# Mutating a minibinder against HypB

The target is the hydrogenase accessory protein HypB.

Target sequence: MEKTMCNSASHTHDHDHDHDHSHVSVVENIMNQNDLLARHNQKLLDASGIFAINIMASPGAGKTSVILKIIEELSDRYKIAVIEGDTAPVTIDADKIVAAGVPATQINTGGNCHLDAHMMMHGLDALDLKGVDLLIVENVGNLVCPAGVALGTHANVVIASIPEGDDKPYKYPNIYRGIDVILMNKIDLLPYVDFDMDYFVTGLEMLNPGLTSFPVSAKTSEGIDGFAGWLEARILEKRAA

Starting binder sequence: RIFNFDKLREEAEEILKENGIKYITITPIVVLTPEEPKIYAYVEDEDGEFYVINLNDKTIRKLQ

Co-folded model of the target and the binder:
């Protein structure tokens, strides 16, 4: 028939497509299981009236310092809890958070460079979430690895820093495509480094049009109030829902 | 405060052995408050069942 004759000349019905399809199906199945558990985590957070954020950053970008400034701005009005993921066999960062009066859960990821929805579920089980308004998830200090792994939080926040340079949106685009907020930390260093803000923002807009951004300095507190206001609005929306 | 997560895994392994549980993963979790920390190990066994071990009192509970 016409299809048989075309297929004998047509290599588009090749066996490579079957292999690719089968391989893709396995990958999709794995991500669906994490995504399903992330949806369960989000339903728990919603039922509890909790707004949750997932914070991702490279080491040294100031992730913990930013979190401490958020706590300083909001904790007298809102109950905050923190889940921290870490690969190290020992950890000291949560002590600063607890000293600020906020309960913190530390999850040892056992060599994994990111949290997943299963670990998130365990962190939620371990925490007393009663009365919590804001849950801050401090992901492992890796920017690339956590990208695209759903936890069940409501917003993904990336912390970039001025000393890391302005070209990461062009070199690592997947970091920025699916996030809700970017913090550009360490703006106090702008006079001392070669950083082209227009070039950086152009890259962000190309990848994620209308991405909410806040230039900040955790060192000086500059701009932190803008981000804290954004958080507060979401906390209040969650209460009203 | 400093927690040795390798040591916490070893403690969890001992409790699992005493209970006849063969595990795939152990995830240590420490809850820090101004009071005493709560120290847990979350476990997936070879049958896909989940448990939490309270390492403060060495009890084990099946998660549902």
């Amino acid at each position: 028939m016409e299809k048989t004759m075309c297929n004998s000349a047509s290599h588009t019905h090749d066996h490579d497509h079957d292999h690719d399809h089968s391989h893709v199906s396995v990958v999709e199945n794995i991500m669906n299981q994490n995504d399903l558990l992330a949806r369960h985590n989000q339903k728990l957070l919603d039922a509890s009236g909790i707004f949750a954020i997932n914070i991702m950053a490279s080491p040294g970008a100031g992730k913990t310092s930013v979190i401490l400034k958020i706590i300083e701005e909001l904790s007298d009005r809102y109950k905050i809890a923190v889940i921290e993921g870490d690969t190290a066999p020992v950890t000291i960062d949560a002590d600063k958070i607890v000293a600020a009066g906020v309960p913190a859960t530390q999850i040892n990821t056992g060599g994994n460079c990111h949290l997943d929805a299963h670990m998130m579920m365990h962190g939620l089980d371990a925490l007393d979430l009663k009365g919590v308004d804001l849950l801050i998830v401090e992901n492992v200090g890796n920017l690339v690895c956590p990208a695209g792994v759903a936890l069940g939080t409501h917003a993904n926040v990336v912390i970039a820093s001025i000393p890391e340079g302005d070209d990461k949106p062009y070199k690592y685009p997947n970091i920025y495509r699916g996030i809700d907020v970017i913090l550009m930390n360490k703006i106090d260093l702008l006079p001392y480094v070669d950083f082209d803000m227009d070039y950086f923002v152009t890259g962000l807009e190309m990848l994620n049009p209308g991405l909410t951004s806040f230039p900040v300095s955790a060192k000086t507190s500059e701009g932190i109030d803008g981000f804290a206001g954004w958080l507060e609005a979401r906390i209040l929306e969650k209460r009203a829902a | 405060r400093i927690f040795n997560f390798d040591k916490l895994r070893e403690e969890a392994e001992e409790i699992l052995k005493e209970n006849g549980i063969k595990y795939i993963t152990i995830t240590p979790i420490v809850v820090l408050t101004p009071e005493e920390p709560k120290i847990y190990a979350y476990v997936e066994d070879e049958d896909g069942e989940f448990y939490v071990i309270n390492l403060n009192d060495k009890t084990i509970r099946k998660l549902q």

Nothing here was measured: every structure and outcome is a computational prediction.

## Step 1: Pro34→Lys

Pro34, in a binder loop, rests against target Val98. What happens with lysine there?

Prediction: The mutant outperforms the start in silico and becomes the baseline. Lys34 only grazes target Val98 and Gly101. Binder Arg1 gains a backbone hydrogen bond to target Thr91, while binder Leu32 leaves target Ala94. Removing proline may let the backbone settle more comfortably.

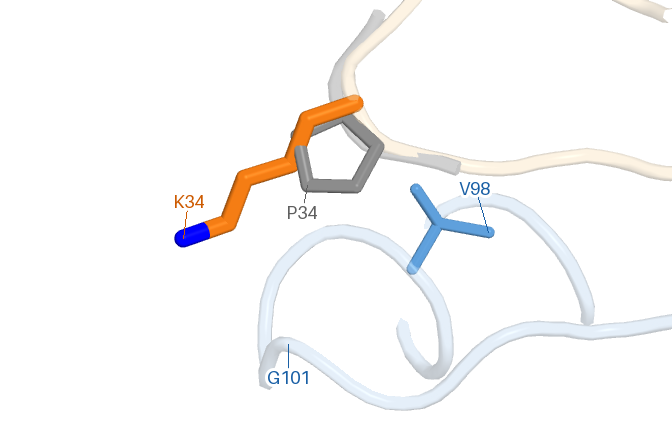
Pro34→Lys, with the old side chain gray, the new one orange, and target Val98 and Gly101 blue. In every panel, a dashed line is a polar contact in that particular model; the text goes by what most predictions agree on, which may be fewer bonds.

## Step 2: Arg9→Ser, Val31→Phe, Tyr40→His

The binder's helical Arg9 hydrogen-bonds to target Asn108. Its strand residues Val31 and Tyr40 touch target Ala126, and Val31 also meets target Thr105. How does replacing all three fare?

Prediction: It is far inferior by the score, and the baseline stays. The binder cannot be placed reliably. Phenylalanine may crowd position 31, but no mutation can be singled out.

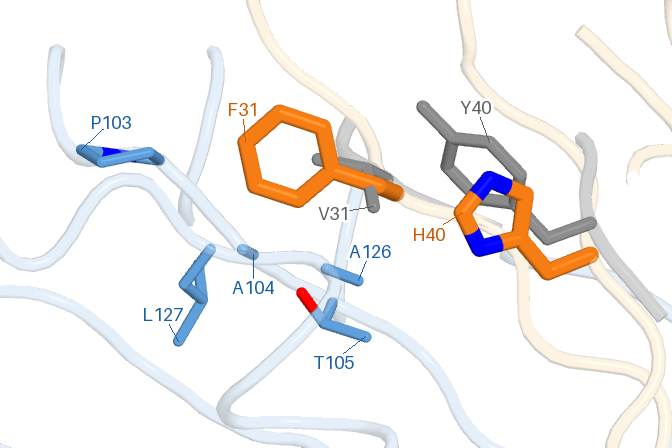
Val31→Phe and Tyr40→His near target Thr105 and Ala126.

## Step 3: Ile2→Gly, Pro28→Leu, Thr33→Ile

Pro28, on the binder's first strand, nestles against target Asn108 and pairs with its backbone. In the binder's loops, Thr33 touches target Pro103 and Ile2 has no steady partner. What do these mutations do?

Prediction: They underperform heavily in silico and are dropped. Leu28 keeps only the backbone bond, and Gly2 and Ile33 make glancing contacts. Binder Arg1 and Arg9 lose their hydrogen bonds to the target, suggesting wider loosening.

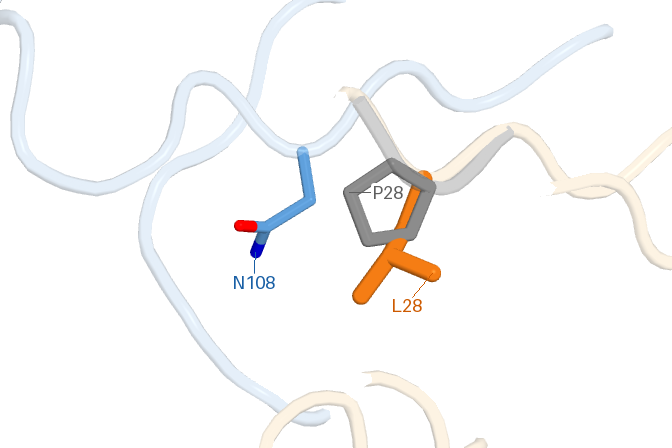
Pro28→Leu beside target Asn108.

## Step 4: Leu32→Gln

Leu32, on the binder's first strand, shares a backbone hydrogen bond with target Ala104. How does a polar side chain compare?

Prediction: Glutamine is superior by the score and is carried forward. It keeps the backbone bond and adds a hydrogen bond to target Gln106, which plausibly explains the gain. Binder Phe3 now pairs with target Thr91, and binder Phe5 reaches target Val90 and Gln106.

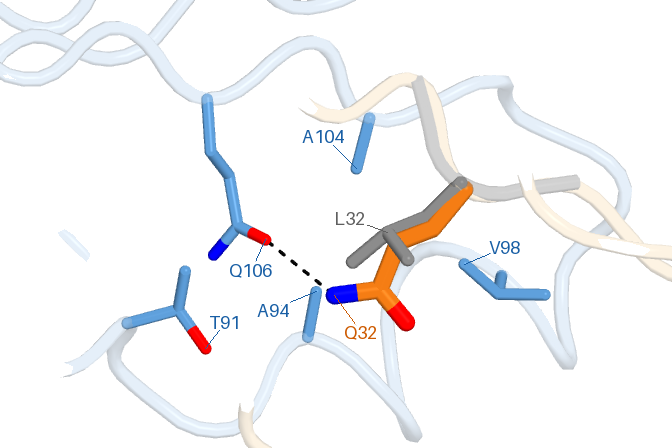
Leu32→Gln among target Thr91, Ala104 and Gln106.

## Step 5: Pro28→Leu

Binder Pro28 still offers target Asn108 both packing and a backbone bond. What does leucine do on its own?

Prediction: It underperforms in silico, so proline stays. The backbone bond survives, but the packing goes, as do binder Phe3's bonds to target Thr91. The compact ring probably fits better and steadies the strand.

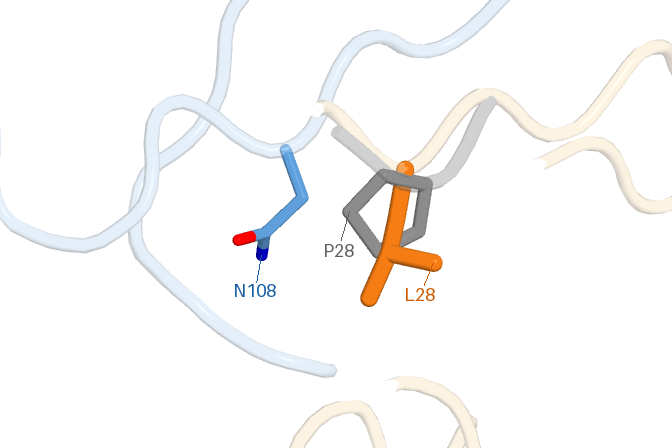
Pro28→Leu next to target Asn108.

## Step 6: Arg1→Ser

Arg1, at the binder's tip, makes a backbone hydrogen bond to target Asp95. Does its side chain matter?

Prediction: The designs are about level by the score, and the baseline is unchanged. Ser1 makes the same bond, which apparently needs no positive charge.

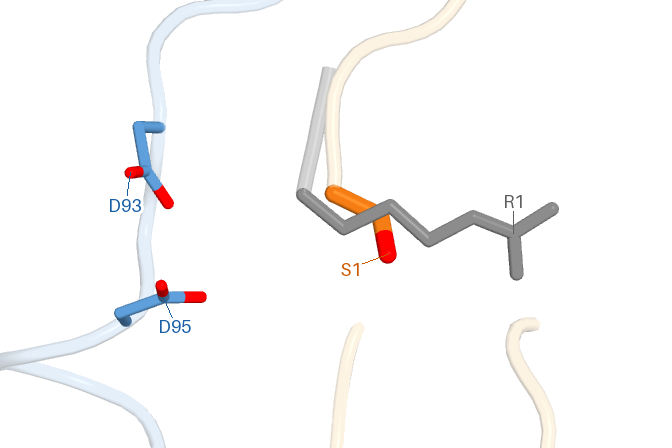
Arg1→Ser with target Asp93 and Asp95.

## Step 7: Gln32→Tyr

Binder Gln32 bonds to target Gln106 and the backbone of Ala104. What changes with an aromatic ring?

Prediction: Performance in silico is much the same, and Gln32 remains. Tyr32 keeps the backbone bond, hydrogen-bonds to target Thr91, and lies against it and target Ala94, Ala104 and Gln106. Losing the Gln106 bond and contacts at binder Arg1, Phe5 and Thr33 may offset this.

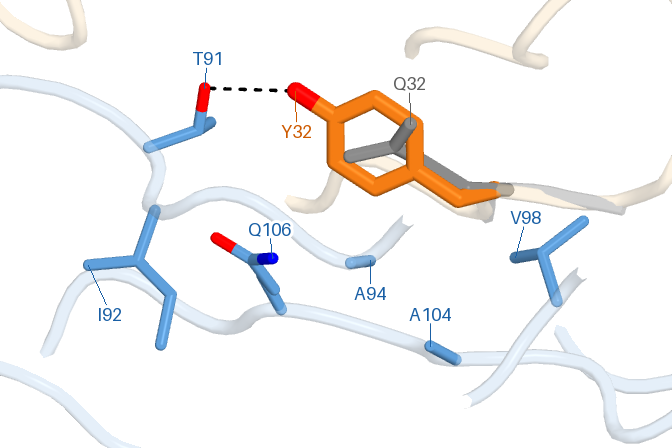
Gln32→Tyr among target Thr91, Ala94, Ala104 and Gln106.

## Step 8: Phe5→Gln, Ile29→Gln, Tyr42→Gln

The binder's helical Phe5 touches target Pro89, Val90, Thr91, Gln106 and Asn108. On its strands, Ile29 meets target Ile107 and His122, while Tyr42 meets target His122, Asp125 and Ala126. What follows when all three become glutamine?

Prediction: By the score this variant is far inferior, and it is discarded. No dependable binding arrangement emerges, probably because polar amides replace so much nonpolar surface at once.

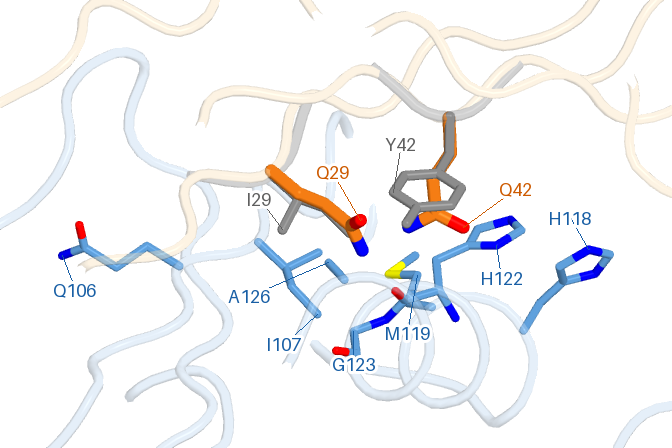
Ile29→Gln and Tyr42→Gln, overlaid on the earlier design's pose, near target Ile107, His122 and Ala126.

## Step 9: Val31→Arg

Val31, on the binder's first strand, sits against target Thr105 and Ala126. How does a long, charged residue do here?

Prediction: Arginine underperforms severely in silico, so valine stays. Arg31 merely brushes target Ala104, Thr105, Ala126 and Asp128, and binder Phe3 loses its bonds to target Thr91. The site seems to suit something small and nonpolar.

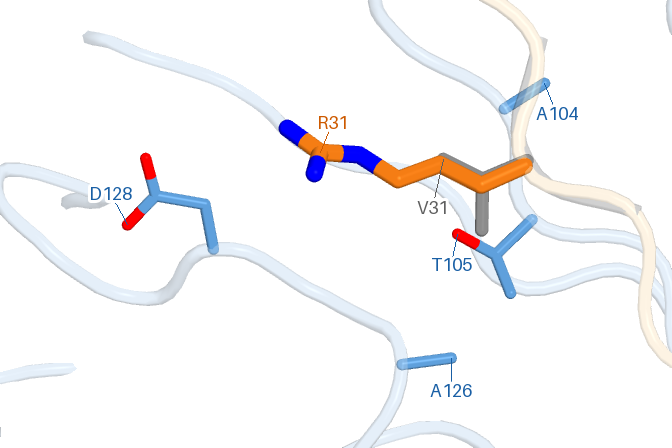
Val31→Arg near target Ala104, Thr105, Ala126 and Asp128.

## Step 10: Phe5→Asp

Binder Phe5 bonds to the backbone of target Pro89 and bridges that loop and the target strand bearing Asn108. What does aspartate do?

Prediction: The result is far inferior by the score, and Phe5 is retained. Asp5 touches and hydrogen-bonds to target Asn108 but abandons the loop, as does binder Phe3. A short carboxylate probably cannot replace the ring's broad packing.

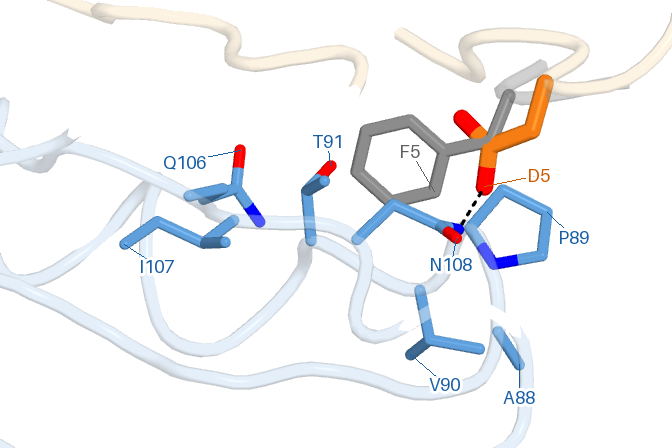
Phe5→Asp among target Pro89, Val90, Thr91 and Asn108.

## Step 11: Val30→Asn

Val30, on the binder's first strand, pairs with the backbone of target Gln106. How does an amide side chain compare?

Prediction: Asparagine underperforms in silico and is not kept. It adds a hydrogen bond to target Gln106, but binder Phe3 and Phe5 lose some loop contacts. Valine's preference for strands may be worth more than the extra bond.

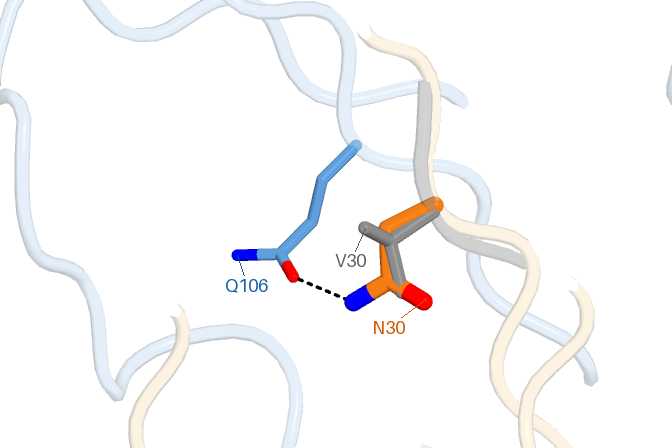
Val30→Asn beside target Gln106.

## Step 12: Arg1→Ser, Phe50→Glu, Leu63→Lys

Binder Arg1 bonds to target Asp95. Phe50, on the binder's third strand, leans on target His118, and Leu63, in its tail, skims target Asp125. What is the combined effect?

Prediction: The trio is superior by the score and enters the baseline. Ser1 makes backbone bonds to target Asp93 and Asp95, Glu50 hydrogen-bonds to target His118, and Lys63 grazes target Met121, His122 and Asp125. Since Arg1→Ser alone changed little, polar partners for the target helix may contribute, though neither is isolated.

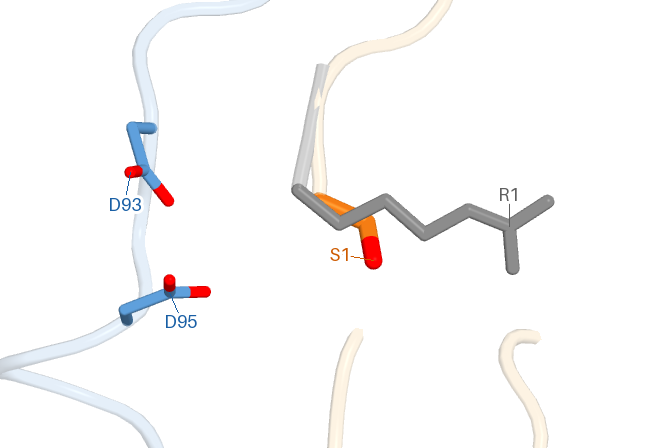
Arg1→Ser near target Asp93 and Asp95.

## Step 13: Phe5→Met, Lys34→Ile, Glu50→Val

In the binder, Phe5 spans the target's loop and strand, Lys34 now touches target Ala99, and Glu50 bonds to target His118. How do three nonpolar replacements fare?

Prediction: They roughly match the baseline in silico and are not adopted. Met5 preserves most of phenylalanine's contacts, Ile34 skims target Val98, and Val50 meets target His122, to which binder Glu44 gains a hydrogen bond. Methionine looks like a workable substitute, although opposing effects could be cancelling.

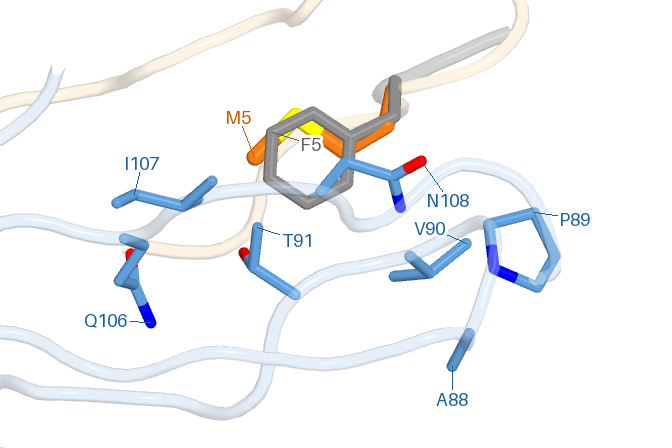
Phe5→Met among target Pro89, Thr91, Gln106 and Asn108.

## Step 14: Tyr42→Ser

Tyr42, on the binder's second strand, covers target His122, Asp125 and Ala126, hydrogen-bonding to Asp125 and the Ala126 backbone. What happens with a smaller hydroxyl-bearing residue?

Prediction: Serine is inferior by the score, so tyrosine remains. Ser42 touches only target His122, although binder Lys63 gains a salt bridge to target Asp125. The ring likely supplies both packing and reach for the hydroxyl.

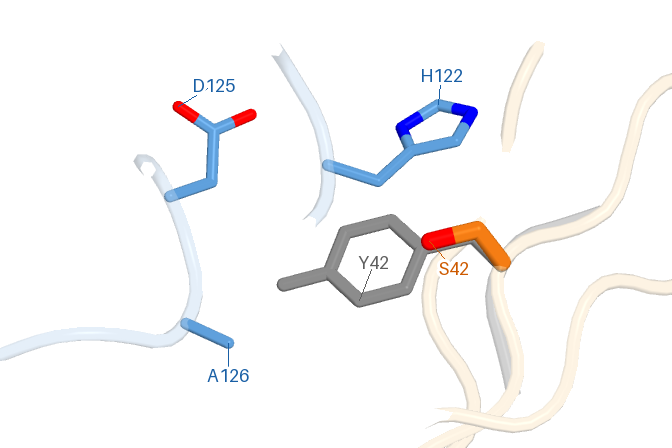
Tyr42→Ser facing target His122, Asp125 and Ala126.

## Step 15: Phe3→Leu, Ile29→Ser, Arg61→Lys

The binder's loop residue Phe3 touches and bonds to target Thr91. Its Ile29 lies against target Ile107 and His122, and its fourth-strand Arg61 forms a salt bridge with target Asp125. What comes of changing them together?

Prediction: In silico the variant underperforms by a wide margin, and the baseline stands. Leu3 keeps only backbone bonds, Ser29 makes faint contacts, and Lys61 has no steady partner. Target Asp125 gains binder Lys63 but loses its bond to binder Tyr42. Reduced nonpolar packing is a plausible cause, but the effects cannot be separated.

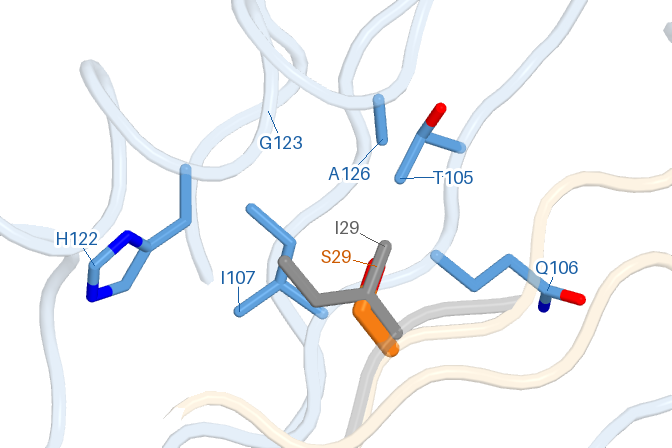
Ile29→Ser near target Thr105, Gln106, Ile107 and His122.

## The final design

The overall best, from step 12, carries Arg1→Ser, Leu32→Gln, Pro34→Lys, Phe50→Glu and Leu63→Lys. It is far superior to the start by the score, with a confidently predicted interface.

Final sequence: SIFNFDKLREEAEEILKENGIKYITITPIVVQTKEEPKIYAYVEDEDGEEYVINLNDKTIRKKQ

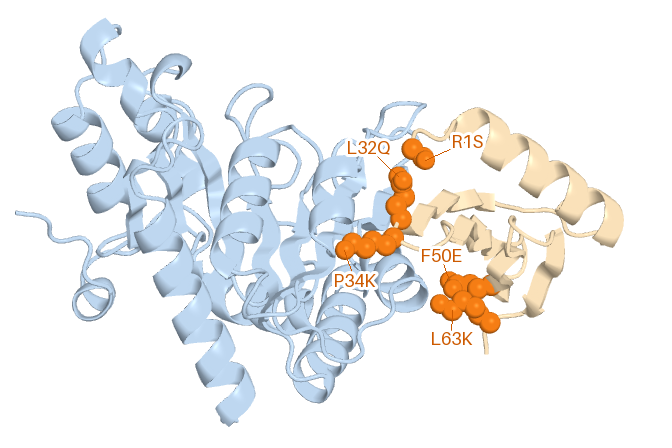
The final complex, with the target pale blue, the binder pale orange and the changed side chains as orange spheres.

## What HypB wants from a binder

The predictions favor a binder strand whose positions 28, 30 and 32 pair with the backbones of target Asn108, Gln106 and Ala104. They prefer proline at 28, valine at 30 and a hydrogen-bonding side chain, glutamine or tyrosine, at 32. Between these, nonpolar Ile29 and compact Val31 contact the target's strand and helix. Just beyond, lysine is preferred to proline at 34.

On one flank, the predictions favor a large nonpolar residue at binder position 5 and backbone bonds from position 3, holding the target's Pro89–Thr91 loop. On the other, they favor binder Tyr42 against target His122, Asp125 and Ala126, possibly helped by binder Glu50 and Arg61.

They argue against aspartate at binder position 5, arginine at 31, shrinking Tyr42, and adding a hydrogen bond at the expense of neighboring contacts.